Biochemist: The target is bacterial 5-hydroxyisourate hydrolase, with this sequence: MSLSTHVLDNATGEPARGVPVRLERRDGDGWTPVADGRTDTDGRLRDWVPAGAWGAGAYRLVFDTADHIGPDAFFPEVAVVFQVADPARHHHVPLLLSPYGYTTYRGS

The starting minibinder is: GLPQNGAFNLGSGEFREYLKEQLEELTSPDSLRRFRRFLKWLMADVLETLEAEGDAELREEWRRFFEYMFRRIEARLAQ

Predicted complex (target, then binder):
């Protein structure tokens, strides 16, 4: 199992397709690239992380939101840092966009 | 005000209150239709997430919440 995301745009009511996304793993004082991709036509990205690169640790998803919103985006890039304690479980880290805000969530 | 940037726990009720407040601020039929589209996509994501986590009780709470939200939107669009 690995990581999925889903980008929805509340300003349009539609998924945000084609958004560049990077996954990086915390490595000492910095971040090591793990994977990159683009959201599909439904705004989803799944099955994109190489199995050998996935393990317990701290990660960040970095969304190139300016590519979707445009050059005047107040949040041209959004980074969401999260922990993976059990890499055998599927992790889903969605992003909800609006013109001047963003939201993520997880289950209980 | 509601949080514009943040992380919600689906079990806490804060996200549902945030969504209700977003709906209350909408005044035009076009904004209501856009929000209805957004909620349909959000519902799929939330219910899939909770099913994958095996939290059937919370999933049912969210399913009822989305039904409530859609009923409210439809009533306002019918006015």
């Amino acid at each position: 199992m690995s990581l999925s995301t889903h980008v929805l745009d509340n300003a349009t009511g539609e998924p945000a397709r084609g958004v560049p996304v990077r996954l990086e793993r915390r490595d000492g004082d910095g971040w090591t690239p793990v994977a990159d991709g683009r959201t599909d036509t439904d705004g989803r990205l799944r099955d994109w992380v190489p199995a050998g690169a996935w393990g317990a640790g701290a990660y960040r998803l970095v969304f190139d939101t300016a590519d979707h919103i445009g050059p005047d985006a107040f949040f041209p890039e959004v980074a969401v840092v999260f922990q993976v304690a059990d890499p055998a479980r599927h992790h889903h880290v969605p992003l909800l966009l609006s013109p001047y805000g963003y939201t993520t969530y997880r289950g209980s | 005000g509601l949080p514009q940037n943040g992380a919600f726990n689906l079990g806490s009720g804060e996200f549902r209150e945030y969504l209700k407040e977003q709906l209350e601020e909408l005044t035009s039929p076009d904004s209501l239709r856009r929000f209805r589209r957004f909620l349909k996509w959000l519902m799929a994501d939330v219910l899939e997430t909770l099913e994958a986590e095996g939290d059937a009780e919370l999933r049912e709470e969210w399913r009822r919440f989305f039904e409530y939200m859609f009923r409210r939107i439809e009533a306002r669009l019918a006015q």

Structural biologist: All the structures and binding outcomes here are computed predictions, not measurements.

Biochemist: What would you expect from R34P with D45A in the binder?

Structural biologist: Expect much weaker binding. Binder D45 hydrogen-bonds to target H6, H92 and Y105, which alanine cannot do. P34 loses the packing against target T12, and binder F38 loses its backbone bond to target G13. Proline may distort the second helix, but either edit could be responsible.

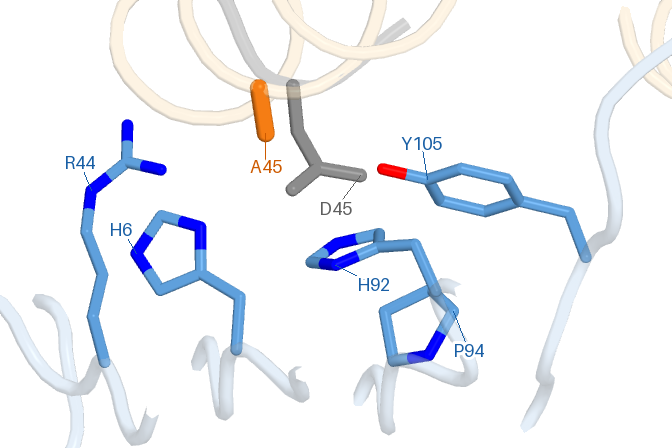
D45A beside target H6, H92 and Y105, with the old side chain gray, the new one orange and target residues blue. These views use one predicted model apiece and draw its polar contacts as dashes; the description keeps to bonds found in a majority of the models.

Biochemist: Is the R34L, F38L variant stronger or weaker than the start, our reference?

Structural biologist: Weaker, by prediction. Binder F38 lies against target L8, D9, N10, G13 and L96, whereas leucine keeps only L8. Binder L34 adds contact with target A11, apparently too little to replace the broad aromatic ring.

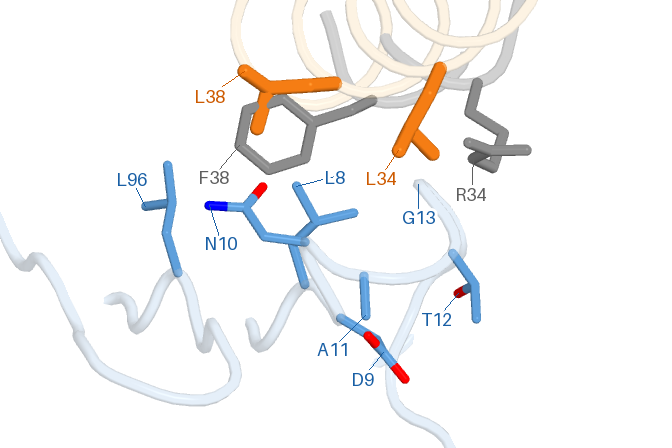
F38L and R34L near target L8, N10, T12, G13 and L96.

Biochemist: Is N5L with V46M beneficial, detrimental or neutral?

Structural biologist: Detrimental in the model. On the binder's strand, L5 still meets target Y102 but loses asparagine's hydrogen bond to that backbone and its contact with target F75. Binder M46 rests on target Y105 as valine did, though its extra length could also matter.

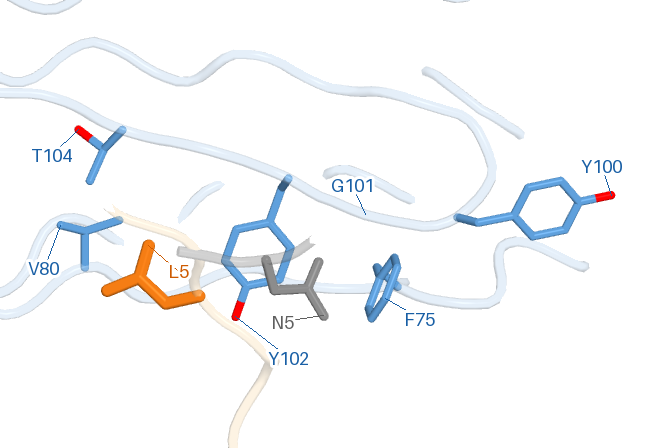
N5L with target F75 and Y102.

Biochemist: After A7L and L42M, does binding go down?

Structural biologist: Yes, predicted binding drops. Binder L7 gains contact with target T104, but where L42 bridged target L8, L96 and Y105, methionine reaches only L96. Branched leucine may fill that hydrophobic patch better.

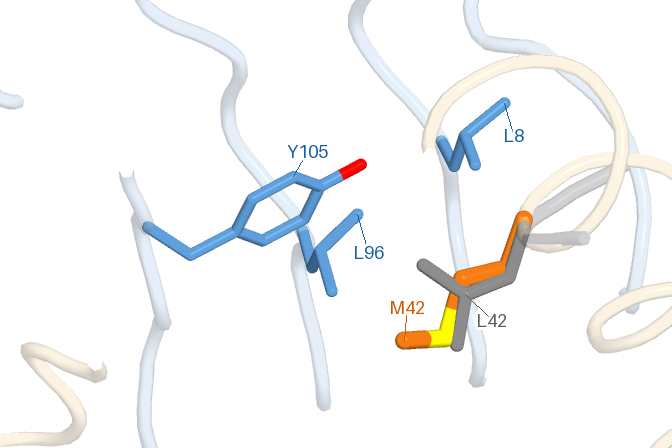
L42M among target L8, L96 and Y105.

Biochemist: Any binding penalty from N5V with G6A?

Structural biologist: None; it's a predicted bonus, and this becomes the reference. Binder V5 sits against target Y102, A6 keeps the backbone bonds to target Y102 and T104, and binder Y18 now reaches target T103. Valine suits strands and alanine is less flexible than glycine, so the pair may steady the strand pairing.

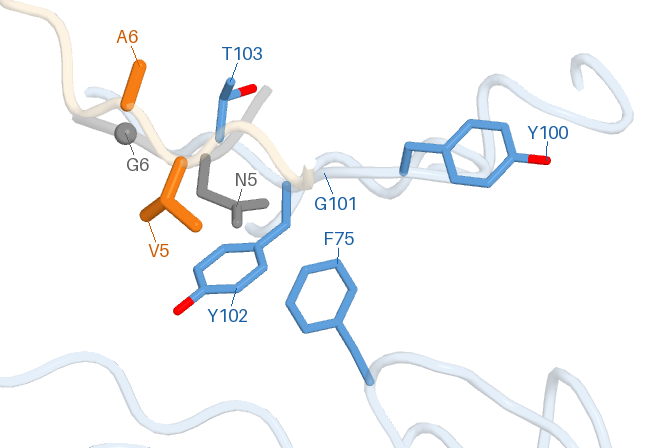
G6A and N5V alongside target F75, Y102 and T103.

Biochemist: What should I expect from Q4A with F35Y?

Structural biologist: Probably stronger binding, as modelled, and both edits carry forward. Binder Y35 settles against target N10, which phenylalanine only grazed. A4 keeps the backbone bond to target Y102 but loses the one to Y100. Tyrosine may suit the polar asparagine, though neither edit is isolated.

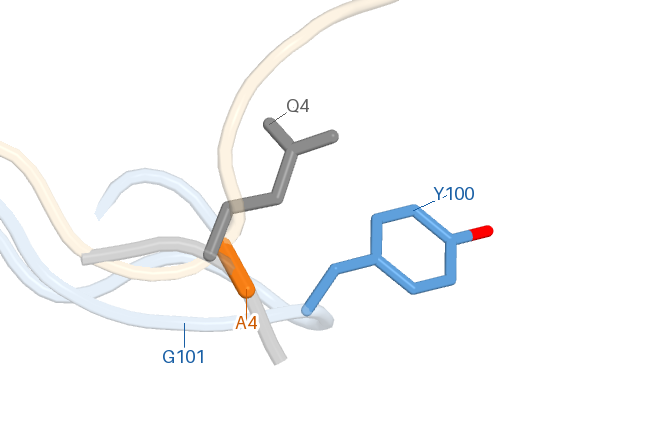
Q4A near target Y100 and G101.

Biochemist: Does A4Q with N9D bind more strongly or more weakly than the reference?

Structural biologist: More weakly, the prediction says. Binder Q4 adds packing against target Y100, while position 9 only skims target R106, G107 and S108 with either side chain. These contacts don't explain the decline.

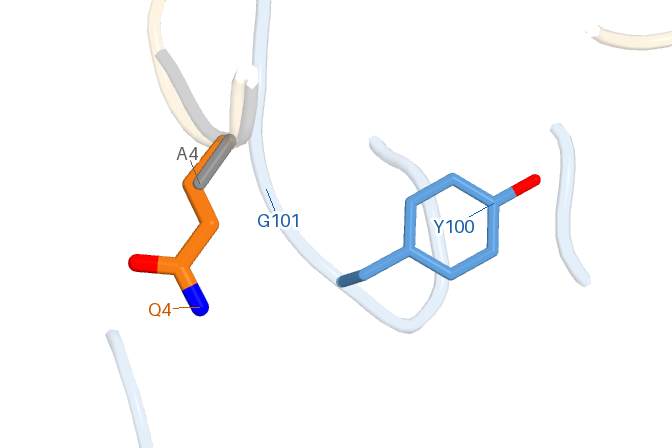
A4Q beside target Y100 and G101.

Biochemist: How would you label A4W with L10Y?

Structural biologist: Strongly detrimental, by prediction. Binder W4 gains contact with target S98, Y100 and G101, and Y10 retains leucine's partners. However, binder E53 and D55 let go of target G107 and S108. A bulkier residue 10 may disturb the fit around the target's tail.

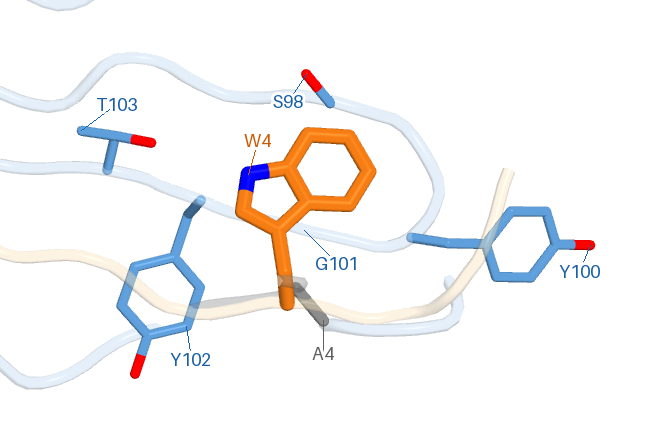
A4W with target S98, Y100, G101 and Y102.

Biochemist: Does binding fall after A7S and L10Q?

Structural biologist: Yes, it is predicted to fall sharply. In the reference, binder L10 nestles against target Y105, R106 and G107, while A7 hardly meets the target. The variant cannot be placed reliably, so lost hydrophobic packing is only a plausible explanation.

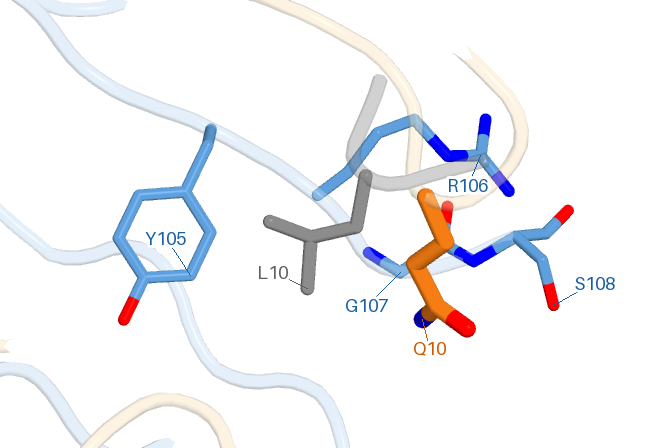
L10Q, laid onto the earlier design's pose, near target Y105 through S108.

Biochemist: Is there a penalty for V5Y with D45V?

Structural biologist: Yes, a large predicted one, and the binding arrangement is again uncertain. Valine cannot supply binder D45's hydrogen bonds to target H6, H92 and Y105. Tyrosine might also crowd the spot where V5 now meets target F75 and Y102.

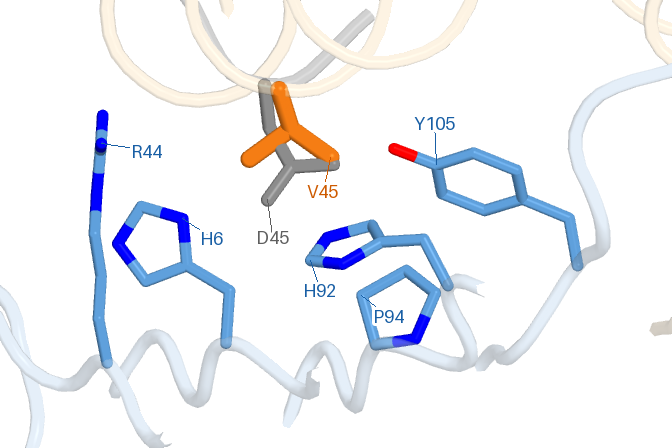
D45V with target H6, H92 and Y105.

Biochemist: What would you expect of F38N with A44D?

Structural biologist: Expect far weaker binding. Binder N38 hydrogen-bonds to target N10 but gives up phenylalanine's contacts with G13 and L96, and binder R34 and Y35 lose packing too. D44 finds no steady partner, where alanine brushed target R44. New polar bonds seem a poor exchange for the ring.

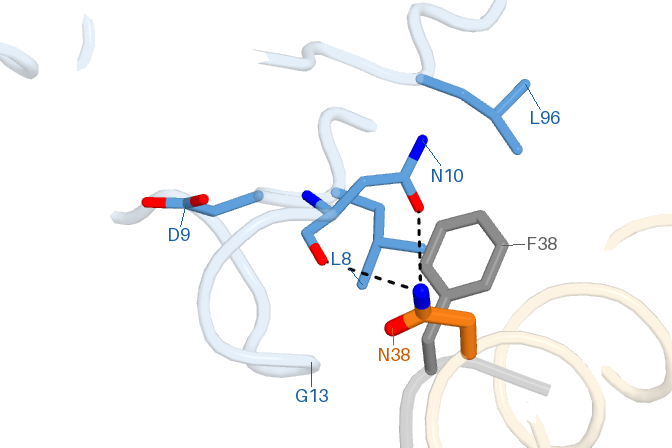
F38N among target L8, N10, G13 and L96.

Biochemist: Is the V5N, N9D variant stronger or weaker?

Structural biologist: Weaker in the model. Binder N5 keeps target Y102 but loses F75, and binder D55 loses its hydrogen bond to target S108. D9 stays peripheral. Reduced packing at position 5 may contribute, but so may the added charge.

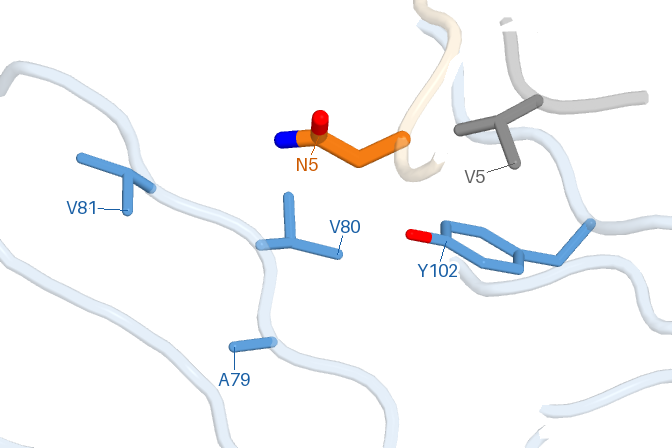
V5N, with the old binder laid onto the new pose, near target V80 and Y102.

Biochemist: Which label fits A4Q with L58H?

Structural biologist: Neutral, as predicted, so the reference stays. Binder residue 4 keeps its backbone bond to target Y102, and residue 58 remains at the fringe of target S108. Since A4Q is tolerated here, N9D looks the likelier liability in their earlier pairing.

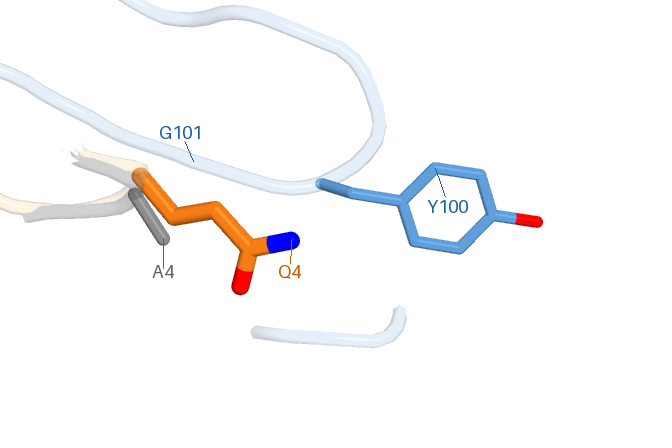
A4Q next to target Y100 and G101.

Biochemist: With A7V and L10F, does binding go down?

Structural biologist: Yes, a long way in the prediction. Binder V7 gains packing against target T104. F10 still touches target Y105, R106 and G107 but loses leucine's backbone bond to R106. A ring may fit poorly at the strand's end, despite new polar contacts elsewhere.

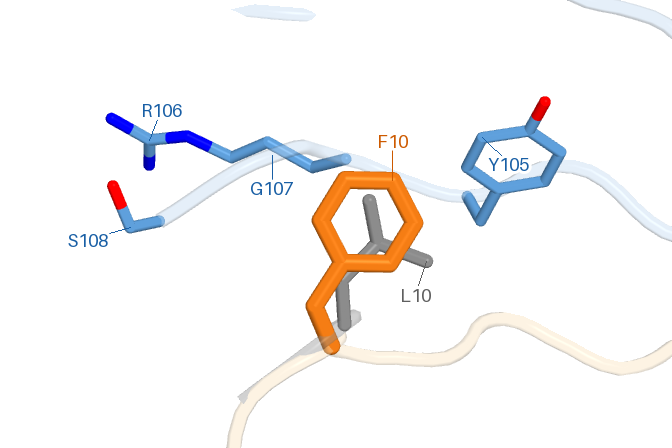
L10F alongside target Y105, R106 and G107.

Biochemist: Any cost from A4P with N9D?

Structural biologist: Yes, a predicted penalty. Binder P4 loses the backbone bond to target Y102, perhaps because proline restricts the chain and lacks an amide hydrogen. D9 again makes little contact, yet all three variants carrying it fare worse, so proline cannot take sole blame.

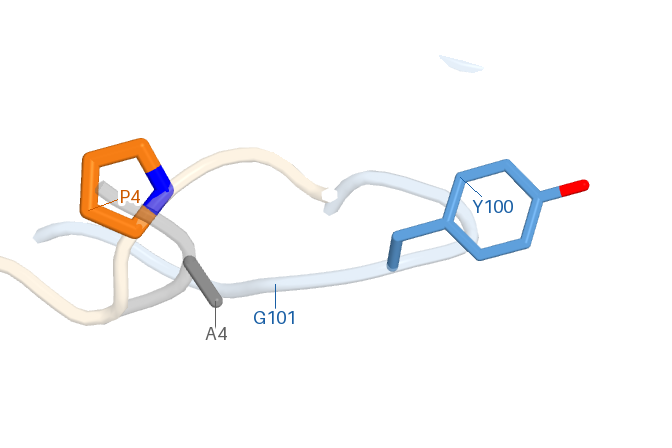
A4P near target Y100 and G101.

Biochemist: What do you expect from F15L with Q22E?

Structural biologist: Expect stronger binding; this becomes the reference. Both sit in the binder's first helix. E22 hydrogen-bonds to target N10, which glutamine scarcely reached, while L15 keeps target Y105 and relinquishes L96. Carboxylate is a good acceptor for asparagine's amide, which may explain the gain, though leucine could contribute.

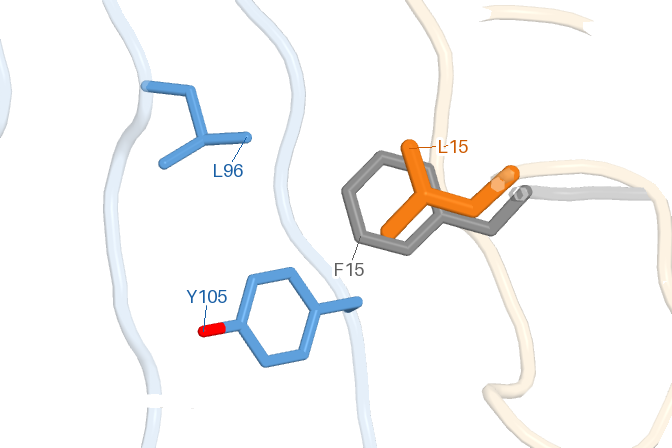
F15L with target L96 and Y105.

Biochemist: Is F8L with Y35F stronger or weaker than that?

Structural biologist: Neither; it is predicted to be about on par, and isn't kept. Leucine at binder position 8 preserves the packing against target T103 and the backbone bonds to T104 and R106, so a ring seems dispensable there. Binder F35 largely withdraws from target N10, perhaps offset by new contacts elsewhere.

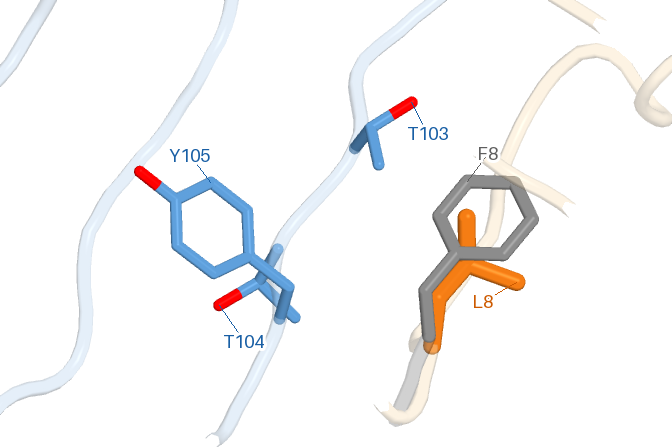
F8L beside target T103, T104 and Y105.

Biochemist: Would you call L42H with E48L beneficial, detrimental or neutral?

Structural biologist: Severely detrimental, as modelled. Binder H42 keeps target L96 and Y105 but loses target L8, and L48 cannot form glutamate's salt bridge to target R44. Both the polar ring in a hydrophobic patch and the missing charge could hurt.

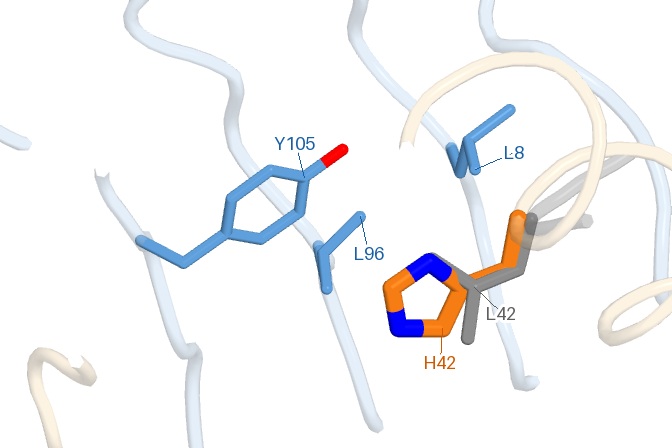
L42H among target L8, L96 and Y105.

Biochemist: Does binding drop after V5N and L15F?

Structural biologist: Yes, in the prediction. Binder N5 trades contact with target F75 for a hydrogen bond to the Y102 backbone. F15 regains target L96, but binder Y18 loses target T103. This fits a preference for valine at position 5 without proving it.

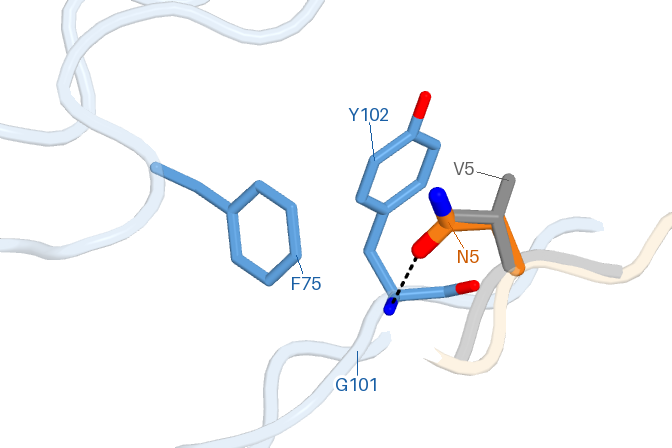
V5N with target F75, G101 and Y102.

Biochemist: Which design is best overall?

Structural biologist: The one carrying Q4A, N5V, G6A, F15L, Q22E and F35Y. It is predicted to bind far better than the start, with a confidently modelled interface.

Its sequence is: GLPAVAAFNLGSGELREYLKEELEELTSPDSLRRYRRFLKWLMADVLETLEAEGDAELREEWRRFFEYMFRRIEARLAQ

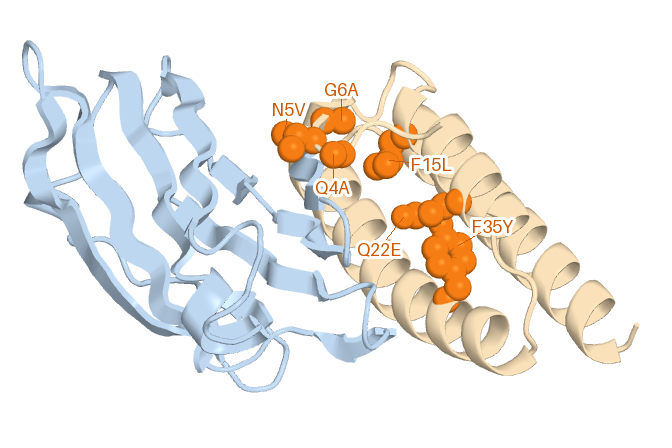
The whole final complex, with the target pale blue, the binder pale orange and side chains that differ from the start as orange spheres.

Biochemist: So what does this target want from a binder?

Structural biologist: The predictions favor a binder strand whose backbone pairs with target Y102, T104 and R106, carrying compact residues at positions 4 to 6, notably valine at 5. Phenylalanine or leucine serves at 8, followed by leucine at 10.

On the binder's second helix, they favor aromatic F38 and branched L42 over target L8 and L96, D45 bonding to target H6, H92 and Y105, and E48 pairing with target R44. Binder R37 and W41 also line the interface, though no edit probes them. Around target N10, they favor the polar groups of binder E22 and perhaps Y35.

Because the edits come in pairs, individual preferences remain inferences. Still, the predictions argue against rings or glutamine at binder position 10, aspartate at 9, smaller residues at 38, methionine or histidine at 42, and removing the acids at 45 and 48.